The starting design is an antibody Fv modelled against an HTH iclR-type domain-containing protein from Chloroflexota.

Target sequence: MGRKQDDRRLDEILAAILRQSEQKAGSIATQLGLDDKTIQRALVQLEDRGDLLFQDDKGRLSWFGQRK

Starting Fv: VH: EVQLVQSGAEVKKPGSSVKVSCKASGGTFRNYAYSWVRQAPGQGLEWMGVIVPVFDTTNYAQKFQGRVTITADESTSTAYMELSSLRSEDTAVYYCARSRSPPEALKSWGQGTLVTVSS VL: NFMLTQPHSVSESPGKTVTISCTRSSGSIDTAPVQWYQQRPGSAPTTVIYEDSKRPSGVPDRFSGSIDSSSNSASLTISGLKTEDEADYYCQSLDVDTDYQVFGGGTKLTVL

Computed backbone of the complex, before any changes:
Amino acid sequence: MGRKQDDRRLDEILAAILRQSEQKAGSIATQLGLDDKTIQRALVQLEDRGDLLFQDDKGRLSWFGQRK
Amino acid sequence: EVQLVQSGAEVKKPGSSVKVSCKASGGTFRNYAYSWVRQAPGQGLEWMGVIVPVFDTTNYAQKFQGRVTITADESTSTAYMELSSLRSEDTAVYYCARSRSPPEALKSWGQGTLVTVSS
Amino acid sequence: NFMLTQPHSVSESPGKTVTISCTRSSGSIDTAPVQWYQQRPGSAPTTVIYEDSKRPSGVPDRFSGSIDSSSNSASLTISGLKTEDEADYYCQSLDVDTDYQVFGGGTKLTVL
Repeated sequence: MGRKQDDRRLDEILAAILRQSEQKAGSIATQLGLDDKTIQRALVQLEDRGDLLFQDDKGRLSWFGQRK
Repeated sequence: EVQLVQSGAEVKKPGSSVKVSCKASGGTFRNYAYSWVRQAPGQGLEWMGVIVPVFDTTNYAQKFQGRVTITADESTSTAYMELSSLRSEDTAVYYCARSRSPPEALKSWGQGTLVTVSS
Repeated sequence: NFMLTQPHSVSESPGKTVTISCTRSSGSIDTAPVQWYQQRPGSAPTTVIYEDSKRPSGVPDRFSGSIDSSSNSASLTISGLKTEDEADYYCQSLDVDTDYQVFGGGTKLTVL
């Protein structure tokens, strides 16, 4: 039950990262109506899924592809 | 200011290999994506592959898998593309290009390297 | 795996407006950002639009980009055409399933 919703949320967050570069996690959270804890947990879950995320020294997110 | 400076033009025989260099200035070399894109005479742009030094990853277009090797030397801030088993249809201008990440725009391009394959 | 299809050529008079289309063959155009590059003869490409509709610094505002989800396409629109706009134009987007960069076939713009 929660797994399908979590996967869709992760896909939504990834799409936001892909669509507009240089966004911070807080901006993505606001865009999607998510709180800070939810977005931070989702970023960890994306990396566990194999998504290579890069965060620069200003906190801006980029997607660098997928492991394998 | 970012500059990508490529090695000079080459003339090669079929069956041989070519290795083109791309020296980057500006920014922290390892934190960018470096793509190789070629263009045959009178033709469009063709993506060959990418290297991301910070993650030590490469990805090659299926057409070139097995013939192309893309590498990077962080100590000299230089990316390389080597294409083997050259054929006449590999005659093209080879560009290196840099993006902040693989899905983002290629905002910096090298000047291009003409590789001519003739018998 | 998808292709990006562009018209082979377009032409228009100085001062007029031209639109160059870029149609994605499978999957949604909305999946990844669309970039547009200009290539003048003898030169490397340069970016004129990124992330669908954004302009890099130094690109005049007469260049605009858009997405039409219903036709699964992107468009580059150049208004107030100048002779210096005569160039080849390429759209590009990432295939997120393969991480390949896909270029359109290119469009030669002639300003008559």

Binder residues are marked HC or LC for the heavy or light chain and numbered sequentially along each. Unmarked residues belong to the target. All structures and binding effects here are computed estimates that would have to be checked by experiment.

The HC mostly covers the target's strands. HC V52, V54, F55, S101 and P102 gather around target F64, while HC P103 lies against L18 and W63, and HC R100 forms a salt bridge with D56. The LC mostly faces the end of a helix, at L18 and R19, and the following loop, at Q20 and S21. Its CDR-L3 also reaches W63 and Q66. Each candidate makes one replacement in the incumbent, meaning the best design so far.

## Candidate 1: LC D52F

LC D52F is predicted to strengthen binding. This CDR-L2 position gives up a salt bridge with R19 and lays a ring against it instead. LC P33 also gains contact with R19, while LC A32 loses its backbone hydrogen bond there. Arginine has a flat guanidinium group and an aliphatic stem, so covering it may be worth more than an exposed charge pair. This candidate becomes the incumbent.

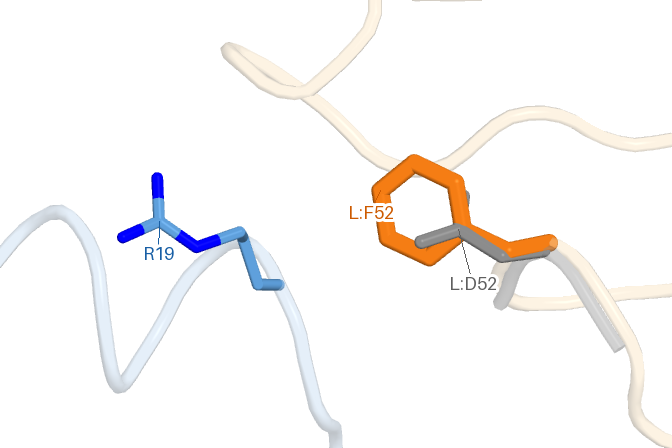
LC D52F beside target R19, with the old side chain in gray, the new one in orange and the target in blue. The close-ups each come from a single predicted structure, whose polar contacts are dashed; the description keeps to bonds found in a majority of the models.

## Candidate 2: HC F55W

With HC F55W, predicted binding weakens sharply. The CDR-H2 phenylalanine touches L52, F54 and F64, whereas tryptophan keeps only L52 and F64. The contact between LC P33 and R19 also disappears. The larger ring probably cannot settle into the same hydrophobic patch, so phenylalanine stays.

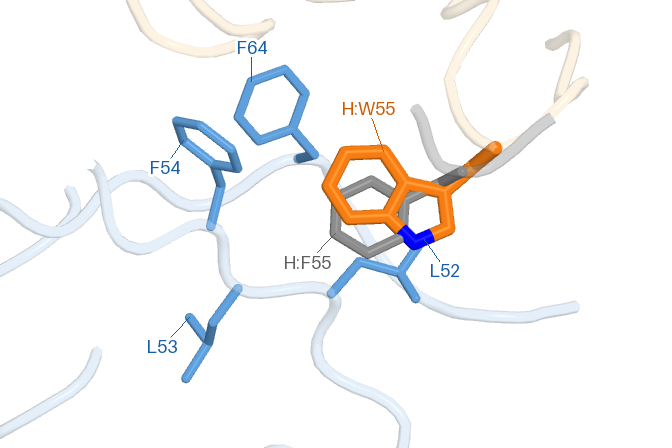
HC F55W with target L52, L53, F54 and F64.

## Candidate 3: LC D30G

LC D30G leaves predicted binding about the same. This CDR-L1 position loses its backbone hydrogen bond to R19, and HC R100 trades a hydrogen bond to S62 for a salt bridge with E22. These changes may offset each other, or each may matter little. The incumbent stands.

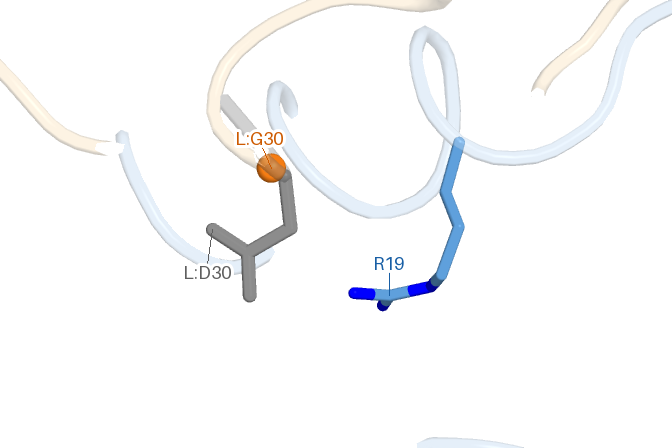
LC D30G next to target R19.

## Candidate 4: LC E51D

Shortening a CDR-L2 side chain with LC E51D is predicted to weaken binding. Aspartate keeps the hydrogen bonds to S21, including the one to its backbone, but loses glutamate's packing against Q20 and S21. HC E104 gains a hydrogen bond to S62, which apparently does not compensate. The extra methylene seems useful for fitting this loop, and glutamate is retained.

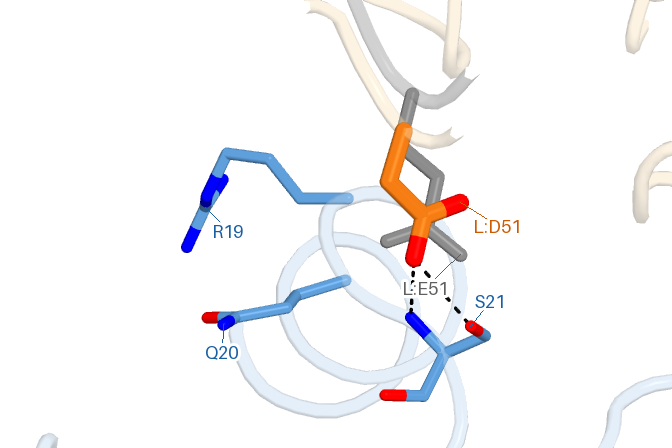
LC E51D with target R19, Q20 and S21.

## Candidate 5: HC S101F

HC S101F is predicted to weaken binding greatly and is dropped. The serine sits in CDR-H3 against F64. With phenylalanine, the complex has no reliable modelled arrangement, so its contacts cannot be interpreted. A ring could in principle pair with F64, but there may simply be no room for one.

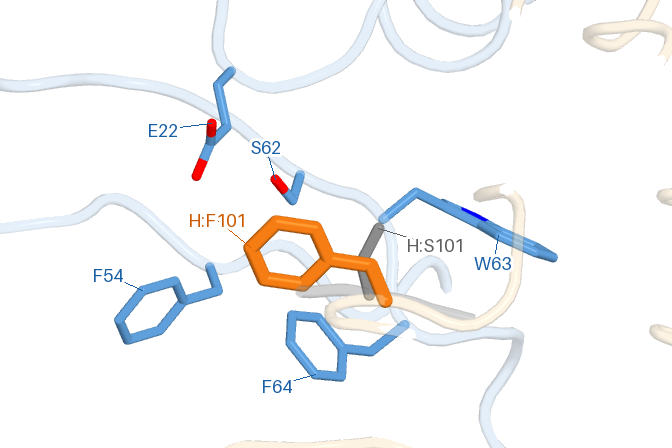
HC S101F with target E22, F54, S62, W63 and F64.

## Candidate 6: LC D99N

Predicted binding hardly moves with LC D99N. The CDR-L3 aspartate hydrogen-bonds to the backbone of Q66, while asparagine only brushes W63, G65 and Q66. This suggests that neither the charge nor that hydrogen bond contributes much at this side-chain length. The replacement is not carried forward.

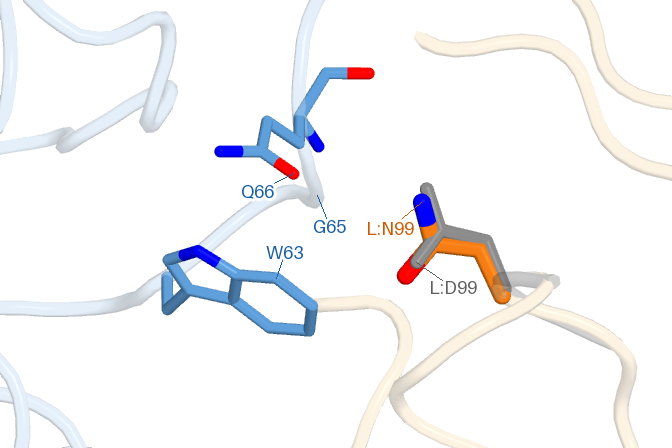
LC D99N near target W63, G65 and Q66.

## Candidate 7: HC S101I

For HC S101I, the prediction is much weaker binding. Serine's contact with F64 gives way to a complex that cannot be placed with confidence. Isoleucine is smaller than phenylalanine, but it branches close to the backbone and may still crowd the loop just ahead of HC P102 and P103. Serine remains.

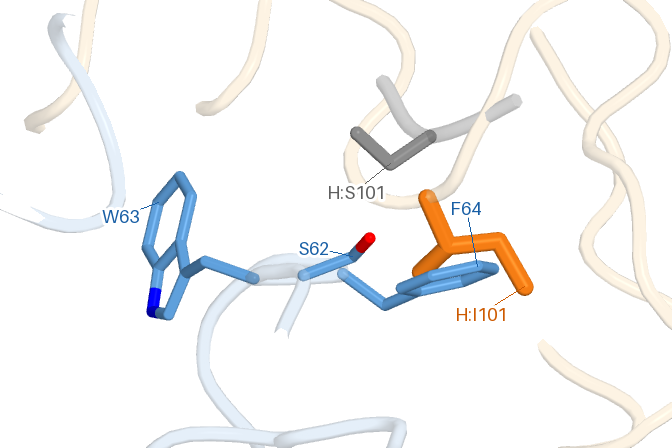
HC S101I, laid onto the earlier design's pose, with target S62, W63 and F64.

## Candidate 8: LC A32I

LC A32I is predicted to strengthen binding. In the incumbent, this CDR-L1 alanine has no consistent target contact, whereas isoleucine reaches L18 on the helix. The likely benefit is extra buried hydrophobic surface where a methyl group falls short. The new incumbent carries LC A32I/D52F.

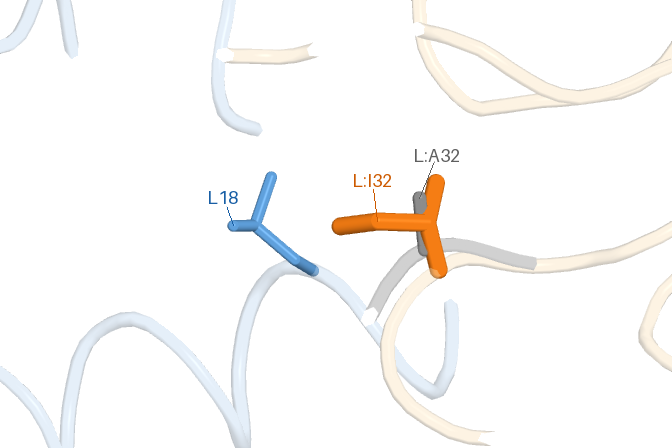
LC A32I beside target L18.

## Candidate 9: LC L94I

Modelled binding weakens with LC L94I, so leucine stays. It rests against W63 from CDR-L3, and isoleucine fails to hold that contact. Nearby, LC V96 also loses its contact with L18. The two isomers are equal in size, which points to the position of the branch as the problem.

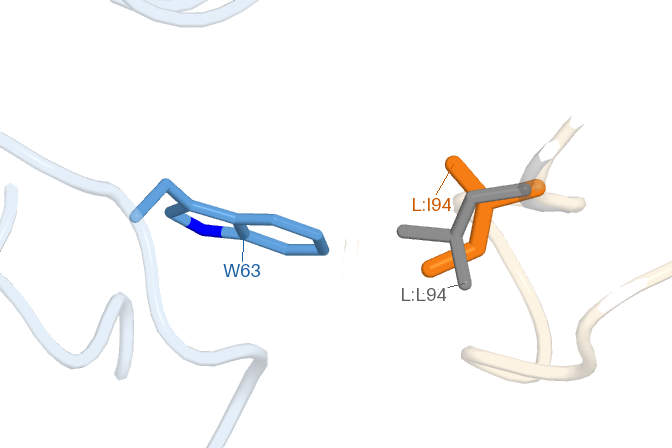
LC L94I beside target W63.

## Candidate 10: HC S101Y

HC S101Y brings a large predicted weakening and is set aside. Where serine lies against F64, tyrosine yields no trustworthy pose. Restoring a hydroxyl does not help when it comes on the end of a ring, which is consistent with a limit on size.

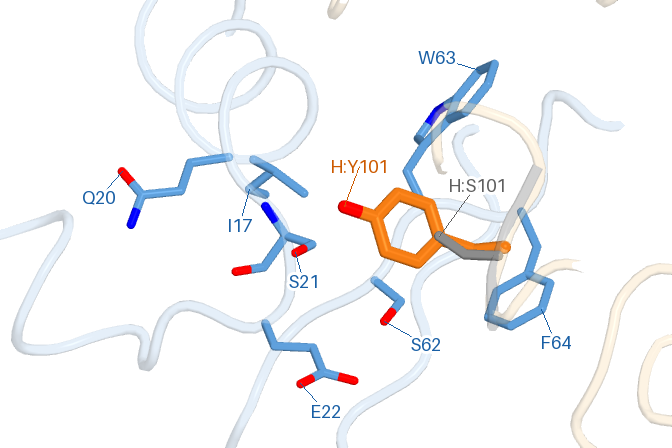
HC S101Y with target I17, Q20, S21, E22, S62, W63 and F64.

## Candidate 11: LC F52E

Putting an acid back into CDR-L2 with LC F52E is predicted to weaken binding. The ring's packing on R19 is lost, and glutamate forms no lasting contact in its place. LC E51 also loses contact with Q20. An opposite charge nearby does not guarantee a salt bridge, and phenylalanine, which is kept, outranks both acids here.

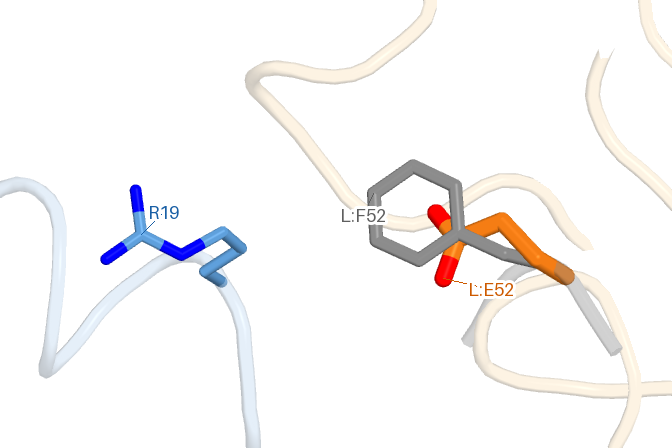
LC F52E next to target R19.

## Candidate 12: HC S101W

Binding is expected to weaken severely with HC S101W. Once again, no dependable pose is available to compare with serine's contact on F64. Phenylalanine, isoleucine, tyrosine and tryptophan all fare similarly, so crowding is a reasonable inference, although no specific clash is established. The incumbent keeps serine.

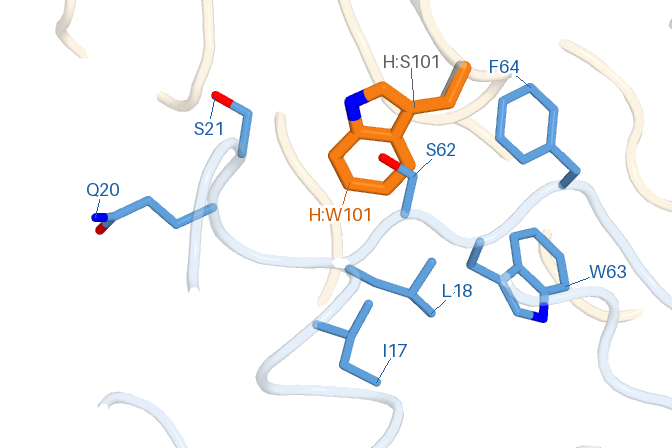
HC S101W with target I17, L18, Q20, S21, S62, W63 and F64.

## Candidate 13: LC D99E

Lengthening a CDR-L3 side chain with LC D99E is predicted to strengthen binding. In the current incumbent, aspartate only grazes W63, G65 and Q66. Glutamate packs against W63 and G65 and hydrogen-bonds to the Q66 backbone. Since the charge is unchanged and asparagine makes little difference, reach is the likely explanation. The incumbent now carries LC A32I/D52F/D99E.

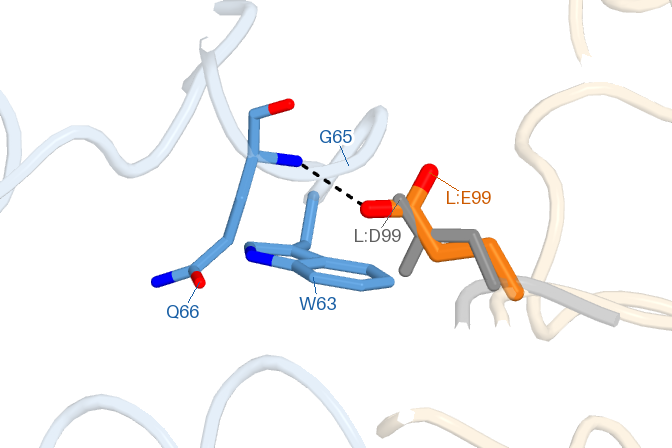
LC D99E with target W63, G65 and Q66.

## Candidate 14: LC L94I

LC L94I, this time alongside LC E99, is again predicted to weaken binding. Leucine's contact with W63 disappears as before. The added packing from LC E99 on that tryptophan does not appear to make leucine dispensable, and it is retained.

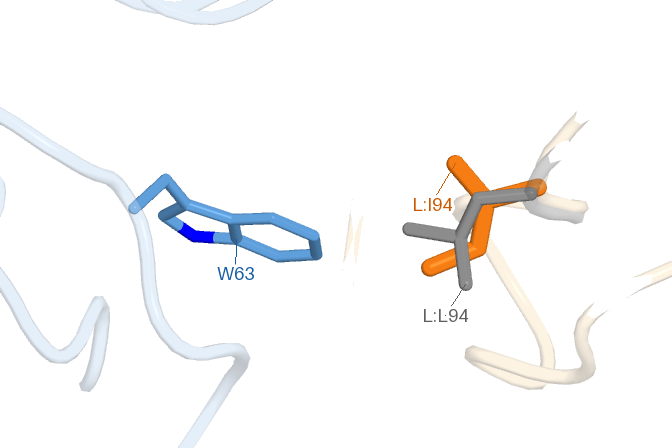
LC L94I and target W63.

## Candidate 15: HC N31H

HC N31H has no appreciable effect on predicted binding. Asparagine and histidine both touch F54 from CDR-H1, and the imidazole ring reaches no additional partner. The incumbent is unchanged.

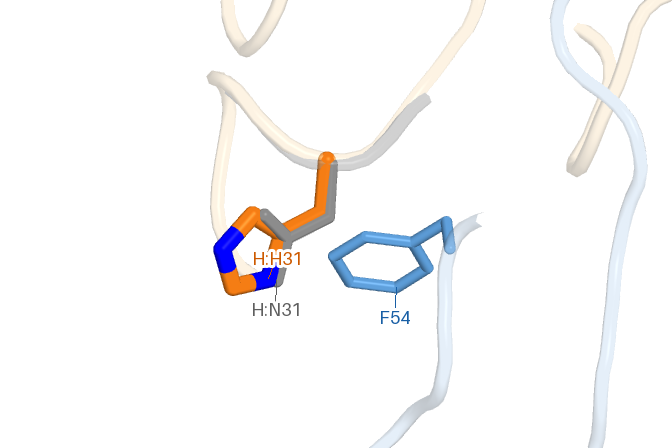
HC N31H beside target F54.

## Candidate 16: HC N31S

Going smaller with HC N31S also leaves computed binding roughly level. Serine keeps the contact with F54, although HC V54 loses touch with F64. The position seems to tolerate polar side chains of different sizes, and asparagine stays.

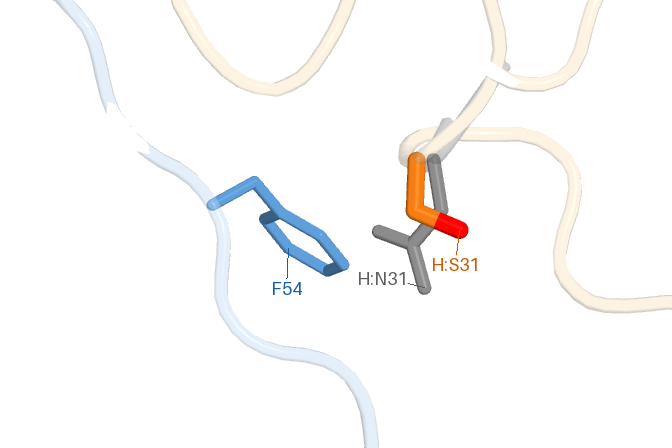
HC N31S beside target F54.

## Candidate 17: LC P33L

LC P33L is predicted neither to strengthen nor to weaken binding noticeably. In the incumbent this CDR-L1 proline touches R19. Leucine touches both L18 and R19, but LC F52 loses its own contact with R19. The two binder residues may compete for the same surface, cancelling any gain. Proline is kept.

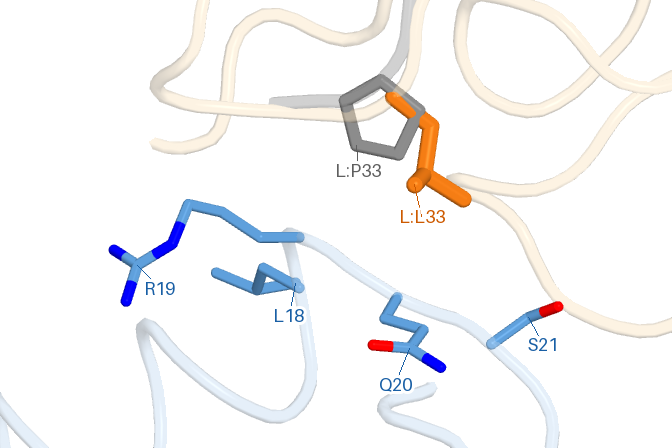
LC P33L with target L18, R19, Q20 and S21.

## Candidate 18: LC L94R

With LC L94R, predicted binding weakens drastically, and the incumbent stands. Leucine's packing on W63 is reduced to glancing contacts with L18 and W63. LC I32 also loses L18, and HC F55 loses F54. HC E104 no longer sits close to the like-charged E22, but any relief seems outweighed. A long, charged side chain in this hydrophobic spot probably disturbs how both chains sit.

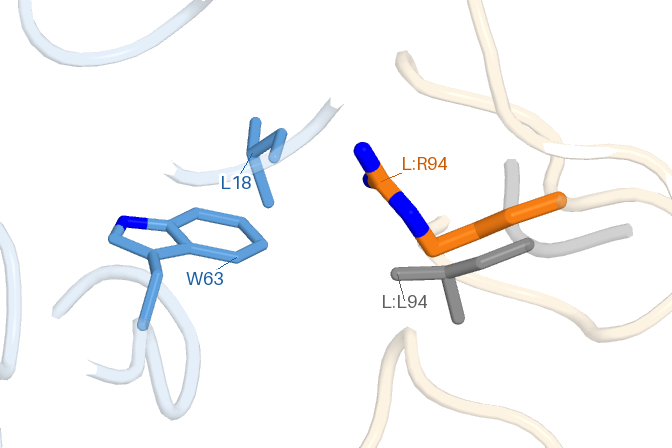
LC L94R with target L18 and W63.

## The resulting design

The best design overall is LC A32I/D52F/D99E. It is predicted to bind much more strongly than the start, and its interface is modelled with confidence.

Final Fv: VH: EVQLVQSGAEVKKPGSSVKVSCKASGGTFRNYAYSWVRQAPGQGLEWMGVIVPVFDTTNYAQKFQGRVTITADESTSTAYMELSSLRSEDTAVYYCARSRSPPEALKSWGQGTLVTVSS VL: NFMLTQPHSVSESPGKTVTISCTRSSGSIDTIPVQWYQQRPGSAPTTVIYEFSKRPSGVPDRFSGSIDSSSNSASLTISGLKTEDEADYYCQSLDVDTEYQVFGGGTKLTVL

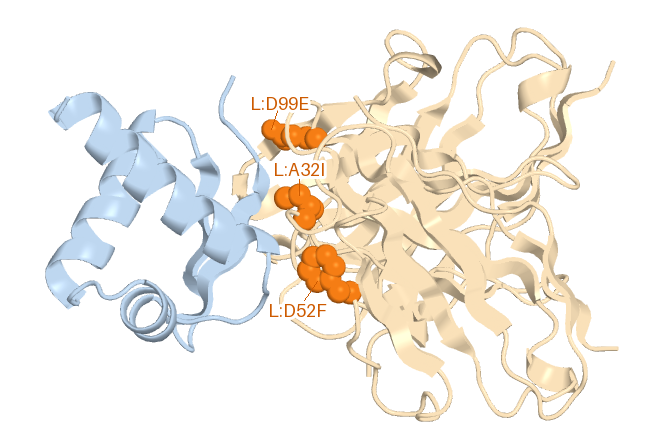
The whole final complex, with the target in pale blue, the binder in pale orange and the side chains of LC A32I/D52F/D99E as orange spheres.

## What this target wants

The predictions favor closely fitted hydrophobic cover over the target's strands. That means phenylalanine at HC 55 against L52, F54 and F64, a small serine at HC 101 against F64, and leucine at LC 94 against W63. HC V52, V54, P102 and P103 and LC V96 complete this surface, and HC R100 pairs with D56, though no candidate tests those positions.

Around that core, the predictions favor LC side chains that reach far enough to pack. Isoleucine at LC 32 meets L18, and phenylalanine at LC 52 covers R19. Glutamates at LC 51 and LC 99 combine packing with hydrogen bonds to S21 and Q66, respectively. HC 31, LC 30 and LC 33 tolerate the replacements tried, with no clear gain.

The predictions argue most strongly against bulk at HC 101, tryptophan at HC 55 and arginine at LC 94. They also disfavor isoleucine at LC 94, an acid at LC 52 and the shorter aspartate at LC 51 or LC 99.